Engineer: The target is a DUF507 domain-containing protein from Bacteria division TA06: MTSPIDRLKEIVDATCEELRYGNVSRAEAEELVQNVRREAERLIPDQMETYDLIYEARFRRLIEQFIDSQTRERASES

The starting binder is a nanobody: QVQLQESGGGLVQAGGSLRLSCAASGSIGPFLGMGWYRQAPGKQRELVAHSDDDGANIYADSVKGRFTISRDNAKNTVYLQMNSLKPEDTAVYYCNAIRDSPDDGFQQYWGQGTQVTVSS

Co-folded model of the target and the binder:
Amino acid sequence: MTSPIDRLKEIVDATCEELRYGNVSRAEAEELVQNVRREAERLIPDQMETYDLIYEARFRRLIEQFIDSQTRERASES
Amino acid sequence: QVQLQESGGGLVQAGGSLRLSCAASGSIGPFLGMGWYRQAPGKQRELVAHSDDDGANIYADSVKGRFTISRDNAKNTVYLQMNSLKPEDTAVYYCNAIRDSPDDGFQQYWGQGTQVTVSS
Repeated sequence: MTSPIDRLKEIVDATCEELRYGNVSRAEAEELVQNVRREAERLIPDQMETYDLIYEARFRRLIEQFIDSQTRERASES
Repeated sequence: QVQLQESGGGLVQAGGSLRLSCAASGSIGPFLGMGWYRQAPGKQRELVAHSDDDGANIYADSVKGRFTISRDNAKNTVYLQMNSLKPEDTAVYYCNAIRDSPDDGFQQYWGQGTQVTVSS
């Protein structure tokens, strides 16, 4: 039986991979991140301040790095 | 059992700079994040900056552009470079470190604090 924190890490890791390599839109990325947050609230409801410090911050960095750069690249091609 | 030791605090004139350091010792292992909080008299402790193990850094809006967080993971040490200091930055600054465990979820560790005083 996987602990709640280990289950959350699995979900976070899968989402990070999708943000990096999945070629998703900004809207799709926001939905993925919100789905992870809802699962985190179920798994570790008492530790969401720490979730925001670590995993939410990581997601914001990945969106900026991999999603927002794609949007900028498409705009420069037109 | 993890001990965090801050250093680098002190008295500085407005516009000046300080560099805070925090080293972890004891049951050393990889930390998910390390960072800094501060507390001024009569106020709640507030986040200043935090750095995870994947390259994401967070800053409070009041310090963006003036403060820079960095880590030396080989030494389990986090730094805060504080430039363009203002009197409102006066506070006790606390080091924070975060680890996970299967049994306990996120675990947080705190230093004893170092005083930063910025005179006008």

Where do they meet?

Analyst: On a mostly helical surface. Numbering sequentially along each chain, binder CDR2 residues Asp52, Asp53 and Asp54 face target Arg20 and Arg58. Binder Leu32, His50, Ile58 and Ile98 cover target Leu53 and Ile54. In CDR3, Phe106 nestles among target Ile5, Ile44, Gln47, Thr50, Tyr51 and Tyr55. All structures and outcomes here are computed, with no measurements behind them.

Engineer: Suppose someone changes binder aspartate 52 to glycine. Would that be an upgrade for binding?

Analyst: No, the prediction is more of a wash. Asp52's salt bridge to target Arg58 disappears, as does binder Asp54's to target Arg20. Binder Asp53 also pairs with that Arg58, which may make Asp52 dispensable. The starting design stays.

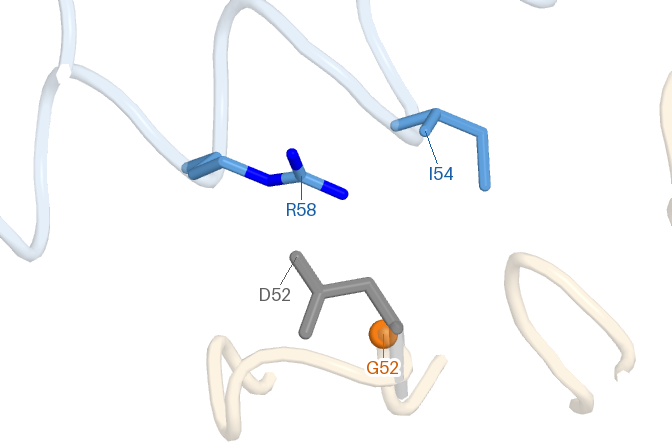
Aspartate 52 to glycine, with the old side chain gray, the new residue orange, and target Ile54 and Arg58 blue. In every panel, a dashed line is a polar contact in that particular model; the text counts only contacts that most of the models share.

Engineer: Is the candidate with glycine 105 to tyrosine and phenylalanine 106 to aspartate going to bind worse?

Analyst: Yes, far worse in the prediction. It has no reliable placement on the target, so its contacts are unknown. Putting a charge in Phe106's largely hydrophobic pocket is plausibly costly, but the bulk added at 105 could also matter.

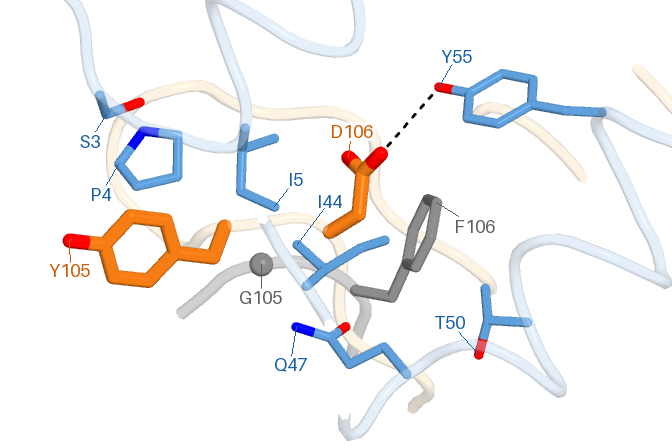
Glycine 105 to tyrosine and phenylalanine 106 to aspartate, with target Ile5, Ile44, Gln47 and Tyr55.

Engineer: Sort glycine 105 to asparagine into one of three bins: stronger binder, weaker binder, or no change.

Analyst: A much weaker binder, as modelled. Both residues only graze target Ile5 and Gln47, so contacts don't explain it. Glycine may allow a backbone shape that other residues resist.

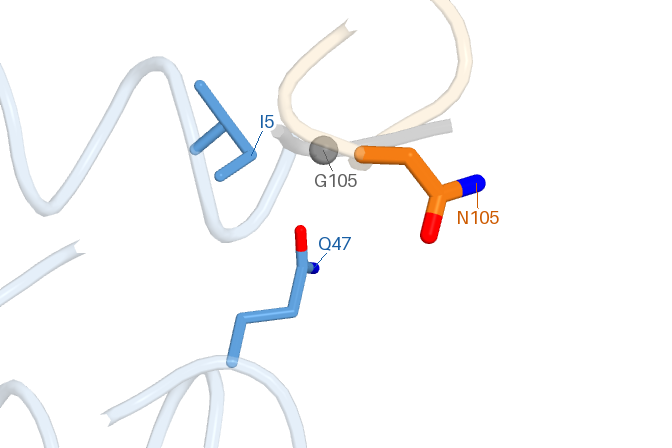
Glycine 105 to asparagine, with target Ile5 and Gln47.

Engineer: How do proline 30 to alanine, asparagine 57 to threonine and serine 101 to asparagine alter recognition of the target?

Analyst: Predicted recognition improves, making this the best design so far. Positions 30 and 57 have no lasting target contact before or after, and 101 just brushes target Ile5. The gain is unexplained, and all three mutations carry forward without individual credit.

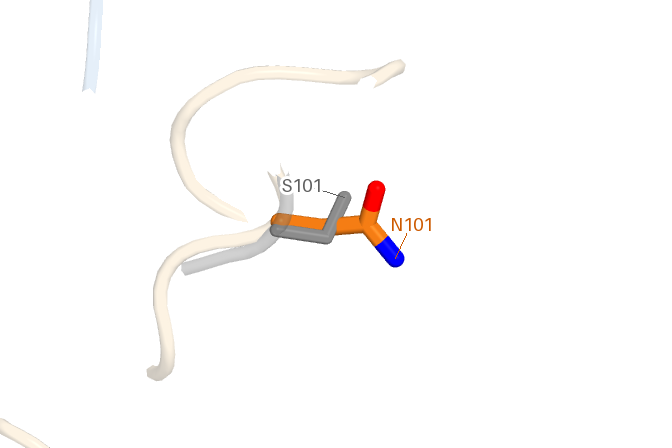
Serine 101 to asparagine, with no target residue close enough to draw.

Engineer: Does phenylalanine 106 to leucine strengthen binding?

Analyst: No, computed binding gets much weaker. Leucine keeps the backbone hydrogen bond to target Gln47 but stops packing against that residue and target Tyr55. The pocket seems to need the reach of the aromatic ring as well as hydrophobicity.

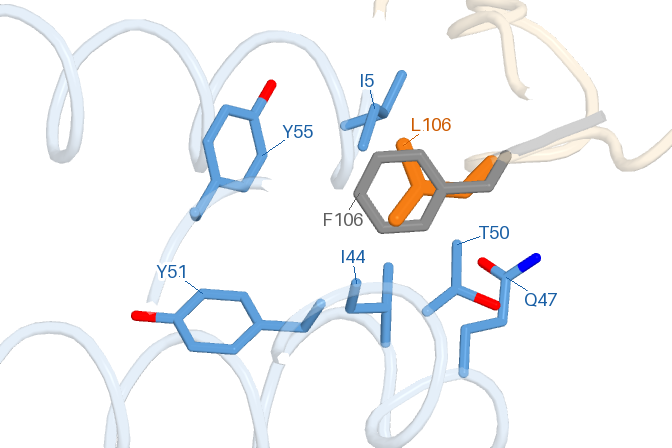
Phenylalanine 106 to leucine, with target Ile5, Gln47, Tyr51 and Tyr55.

Engineer: Can I order glutamine 108 to leucine without worrying about losing binding?

Analyst: No, binding is expected to drop. Leucine cannot replace Gln108's hydrogen bond to target Thr50 and hardly reaches it. Binder Leu32 and His50 gain packing against target Ile54, apparently too little to compensate.

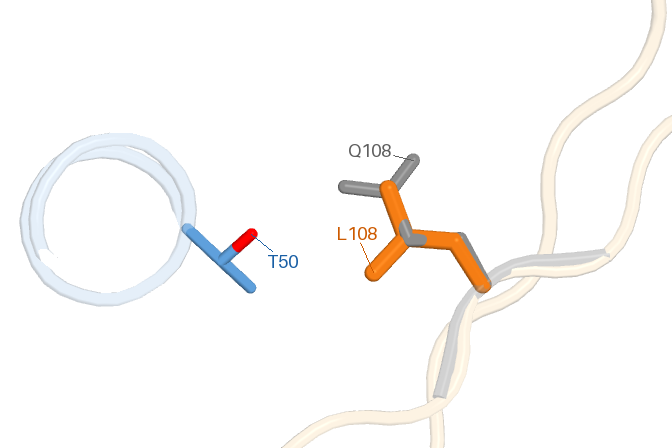
Glutamine 108 to leucine, with target Thr50.

Engineer: Suppose someone changes glycine 55 to glutamine and isoleucine 58 to leucine. Is that an upgrade?

Analyst: No, a large predicted downgrade. Binder Gly55 lies at the edge of target Arg61, while Ile58 rests on target Leu53 and Ala57. The candidate has no dependable pose. Lost flexibility or altered side-chain branching could disturb CDR2, but the two cannot be separated.

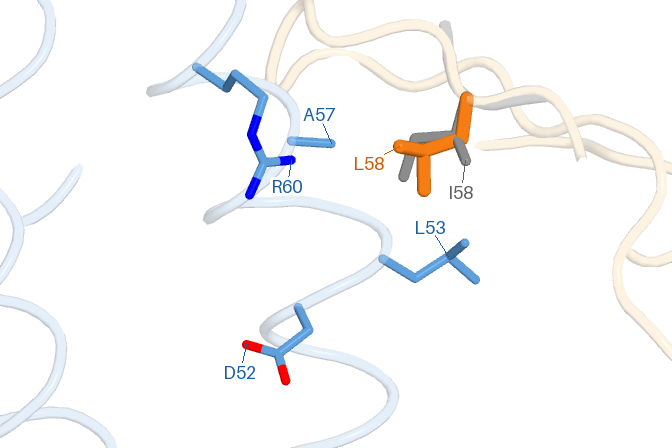
Isoleucine 58 to leucine, overlaid on the earlier pose, with target Asp52, Leu53, Ala57 and Arg60.

Engineer: Will a candidate with alanine 56 to aspartate, aspartate 104 to asparagine and phenylalanine 106 to leucine bind worse?

Analyst: Yes, it is modelled as far worse. Binder position 56 still leans on target Arg61, Asn104 gains a backbone hydrogen bond to target Gln47, and Leu106 loses packing on that glutamine. Leu106 is a suspect because it hurts alone, though the others may contribute.

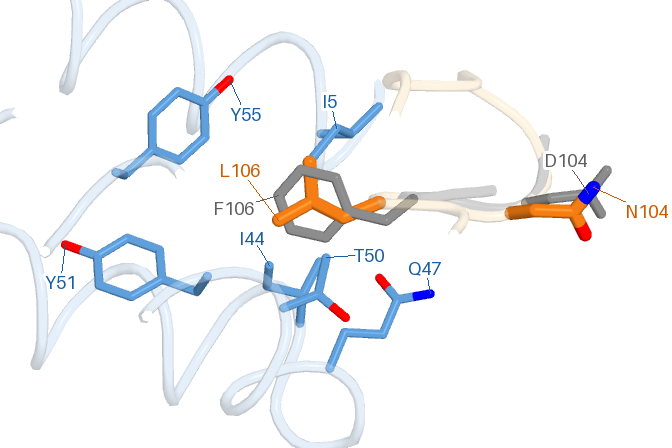
Aspartate 104 to asparagine and phenylalanine 106 to leucine, with target Ile5, Gln47 and Tyr55.

Engineer: Which bin takes aspartate 53 to glutamate with proline 102 to lysine: stronger, weaker or unchanged?

Analyst: Weaker, by a wide computed margin. Glu53 keeps the salt bridge to target Arg58, and Lys102, like proline, skims target Ser3, Ile5 and Asp6. Binder Asp54 trades a bridge with target Arg61 for one with Arg58. These shifts explain little; losing proline's rigidity might unsettle CDR3.

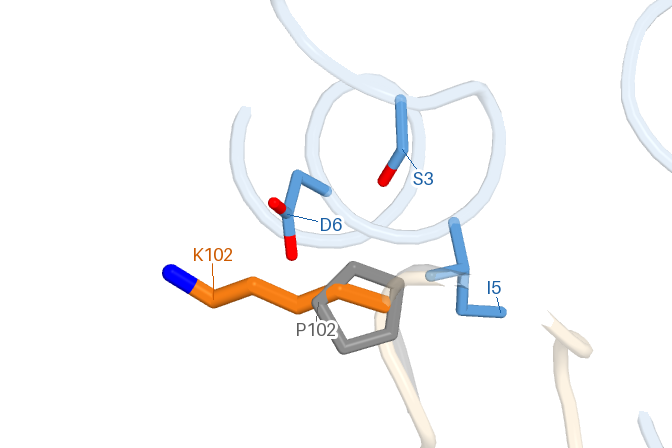
Proline 102 to lysine, with target Ser3, Ile5 and Asp6.

Engineer: How does alanine 56 to glycine alter recognition?

Analyst: Recognition is predicted to improve. Position 56 gives up packing on target Arg61, and binder Asp54 loses a backbone hydrogen bond to it, but binder Asp52 gains a salt bridge there. Removing the methyl may let the arginine approach that acid. Gly56 joins the best design so far.

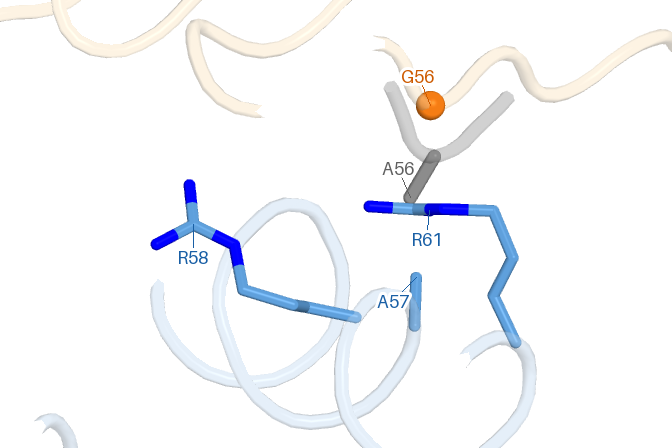
Alanine 56 to glycine, with target Ala57, Arg58 and Arg61.

Engineer: Do aspartate 52 to glycine, aspartate 104 to tyrosine and phenylalanine 106 to leucine strengthen binding?

Analyst: No, modelled binding gets weaker. Gly52 forfeits bridges to target Arg58 and Arg61, and binder Asp54 loses target Arg20. Tyr104 keeps a backbone hydrogen bond to target Gln47, while Leu106 sheds packing on target Gln47 and Tyr55. Both charge pairing and pocket filling may suffer.

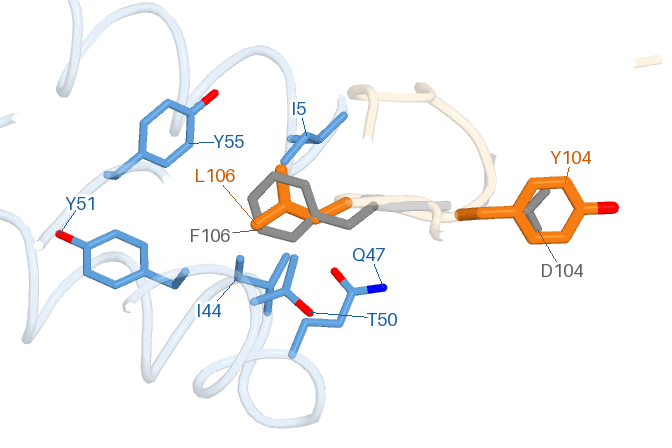
Aspartate 104 to tyrosine and phenylalanine 106 to leucine, with target Gln47, Tyr51 and Tyr55.

Engineer: Can I order leucine 32 to isoleucine, glycine 33 to leucine and proline 102 to alanine without risking binding?

Analyst: No, the prediction is a drop. The two CDR1 residues go from glancing contact to packing across target Leu53, Ile54 and Tyr55, while 102 stays peripheral. However, binder Phe106 loses target Tyr51, and Gln108 loses its hydrogen bond to target Thr50. The new packing may come at CDR3's expense.

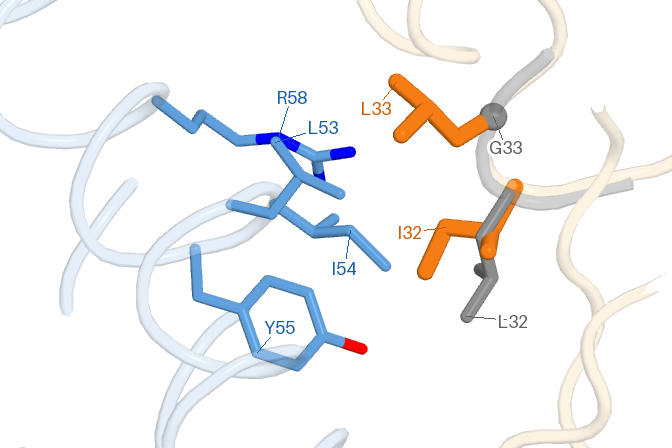
Leucine 32 to isoleucine and glycine 33 to leucine, with target Leu53, Ile54 and Tyr55.

Engineer: Suppose we take glycine 56 to valine and proline 102 to aspartate. An upgrade?

Analyst: No, a steep computed downgrade. Both positions gain contact: Val56 against target Ala57 and Arg61, Asp102 through a salt bridge to target Lys9. Yet binder Asp52 loses its bridge to target Arg61, and Phe106 loses target Ile5. That fits a need for space at 56, though neither mutation is isolated.

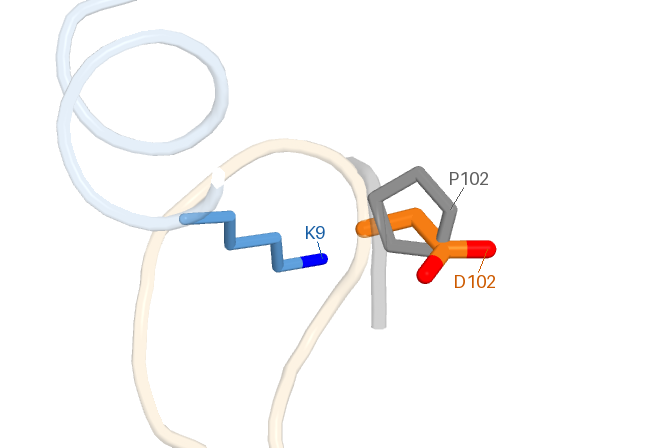
Proline 102 to aspartate, with target Lys9 and the old binder overlaid on the new pose.

Engineer: Is the candidate with aspartate 104 to valine and glutamine 108 to histidine going to bind worse?

Analyst: No, it is predicted to bind better, and both mutations enter the best design so far. Val104 preserves the backbone hydrogen bond to target Gln47, which needs no particular side chain. His108, polar like glutamine, still hydrogen bonds to target Thr50. The unchanged contacts don't reveal which mutation helps.

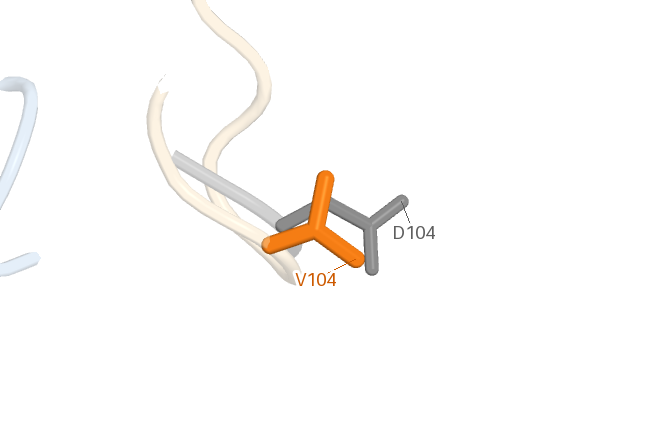
Aspartate 104 to valine, with no target residue near enough to show.

Engineer: Sort aspartate 52 to alanine, aspartate 53 to lysine and phenylalanine 106 to tyrosine, taken together: stronger, weaker or unchanged?

Analyst: Far weaker, as predicted, with no trustworthy pose. Two acids that paired with target Arg58 are gone, one of which also held target Arg61, and the pocket ring gains a hydroxyl that may be hard to bury. Either region could be responsible.

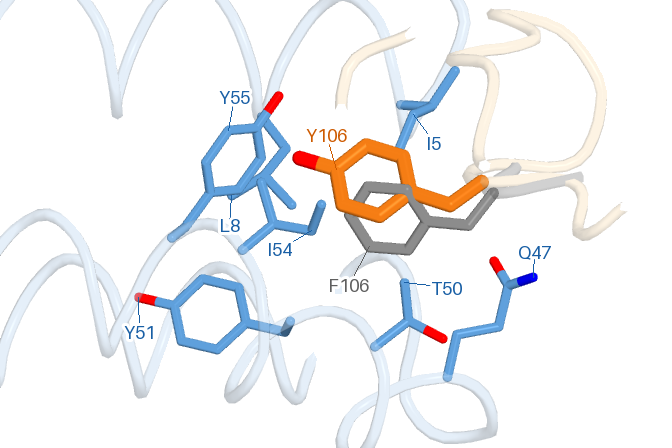
Phenylalanine 106 to tyrosine, overlaid on the earlier pose, with target Ile5, Leu8, Tyr51 and Tyr55.

Engineer: How do aspartate 52 to glutamate and aspartate 53 to lysine alter recognition?

Analyst: Modelled recognition is about unchanged, so neither is kept. Glu52 bridges to target Arg58 and packs against it and Ile54, though it no longer pairs with Arg61. Lys53 loses its position's salt bridge, and binder Asp54 loses target Arg20. Glutamate's packing may offset these losses, and an acid at 53 appears optional here.

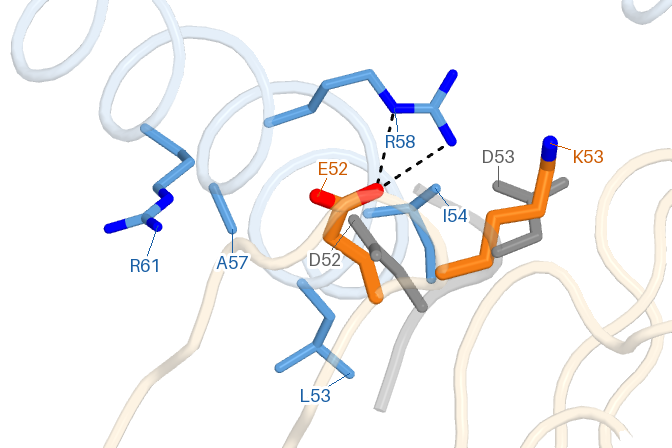
Aspartate 52 to glutamate and aspartate 53 to lysine, with target Ile54, Arg58 and Arg61.

Engineer: Do leucine 32 to isoleucine, glycine 55 to alanine and aspartate 100 to glycine strengthen binding?

Analyst: No, expected binding stays about the same, and they are not adopted. Positions 32 and 55 make little contact either way. Gly100 removes a negative charge near target Asp6 but also gives up packing on target Ile5, so the effects may cancel.

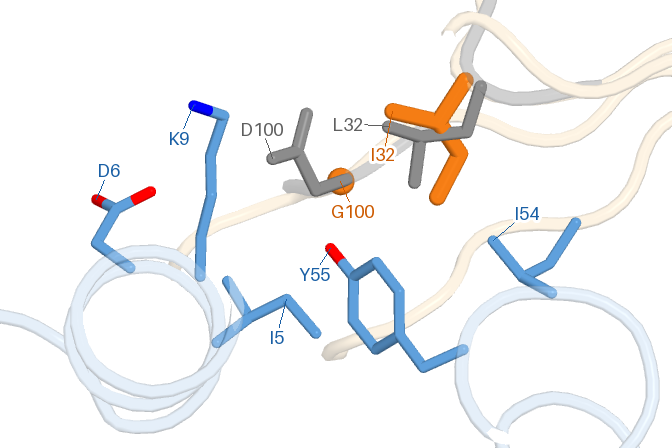
Leucine 32 to isoleucine and aspartate 100 to glycine, with target Ile5, Asp6 and Ile54.

Engineer: Can I order glycine 33 to phenylalanine, proline 102 to tyrosine and glycine 105 to tryptophan without losing binding?

Analyst: No, predicted binding falls sharply. Where the glycines hardly touched, Phe33 covers target Leu53 and Ile54, and Trp105 reaches target residues including Ile5, Ile44, Tyr51 and Tyr55. Tyr102 remains marginal. Binder Asp100 and Phe106 both lose target Ile5, suggesting that tryptophan competes for an already occupied surface.

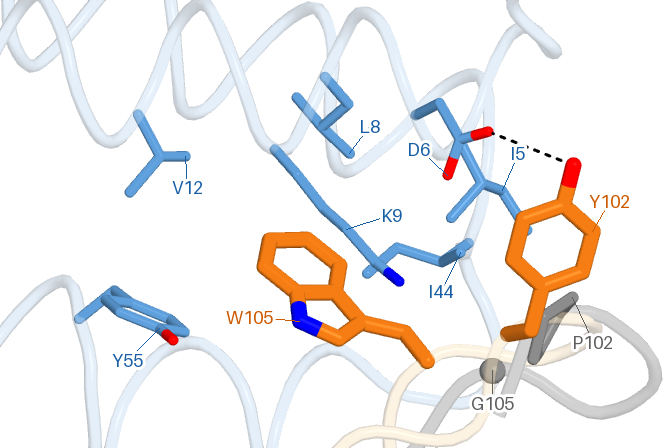
Proline 102 to tyrosine and glycine 105 to tryptophan, with target Ile5, Lys9, Ile44 and Tyr55.

Engineer: Suppose someone changes aspartate 54 to threonine and glycine 105 to leucine. Would that be an upgrade?

Analyst: No, a large downgrade in the prediction. Asp54's bridges to target Arg20, Arg58 and Arg61 give way to a hydrogen bond with Arg61, and binder Asp52 loses target Arg58. Leu105 gains packing on target Ile5, Lys9 and Tyr55. The missing charge and the missing glycine are both plausible causes.

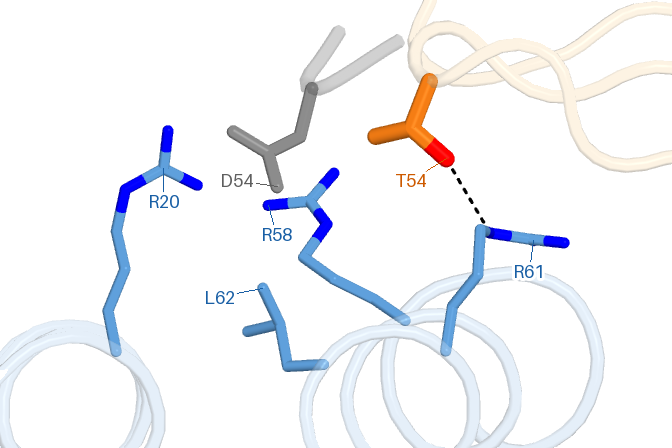
Aspartate 54 to threonine, with target Arg20, Arg58, Arg61 and Leu62.

Engineer: Which design is best overall?

Analyst: The one combining proline 30 to alanine, alanine 56 to glycine, asparagine 57 to threonine, serine 101 to asparagine, aspartate 104 to valine and glutamine 108 to histidine: QVQLQESGGGLVQAGGSLRLSCAASGSIGAFLGMGWYRQAPGKQRELVAHSDDDGGTIYADSVKGRFTISRDNAKNTVYLQMNSLKPEDTAVYYCNAIRDNPDVGFQHYWGQGTQVTVSS

It is predicted to bind far better than the start, with a confidently modelled interface.

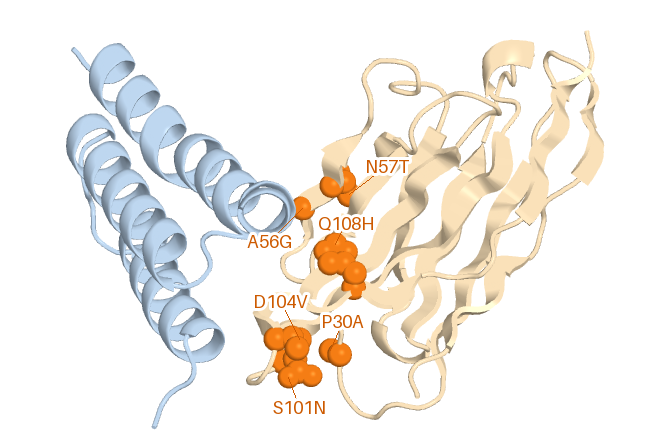
The final complex, with the target pale blue, the binder pale orange and side chains that differ from the start as orange spheres.

Engineer: What does this target want from a binder?

Analyst: The predictions favor phenylalanine at binder position 106, filling the pocket lined by target Ile5, Ile44, Tyr51 and Tyr55, with glycine beside it at 105. They favor a hydrogen-bonding side chain at 108 for target Thr50. Position 104 bonds through its backbone, and Ile98 supplies hydrophobic packing, though it is never varied.

Facing target Arg20, Arg58 and Arg61, they favor an acidic CDR2 with glycine at 56. Binder Asp54 reaches all these arginines, while 52 and 53 show some tolerance.

They disfavor leucine at 106 or 108 and replacing Gly105. Candidates that enlarge Gly33 or replace Pro102 also lose, although always alongside other mutations. Extra contacts from bulky residues are no promise of better predicted binding when they displace those the loops already make.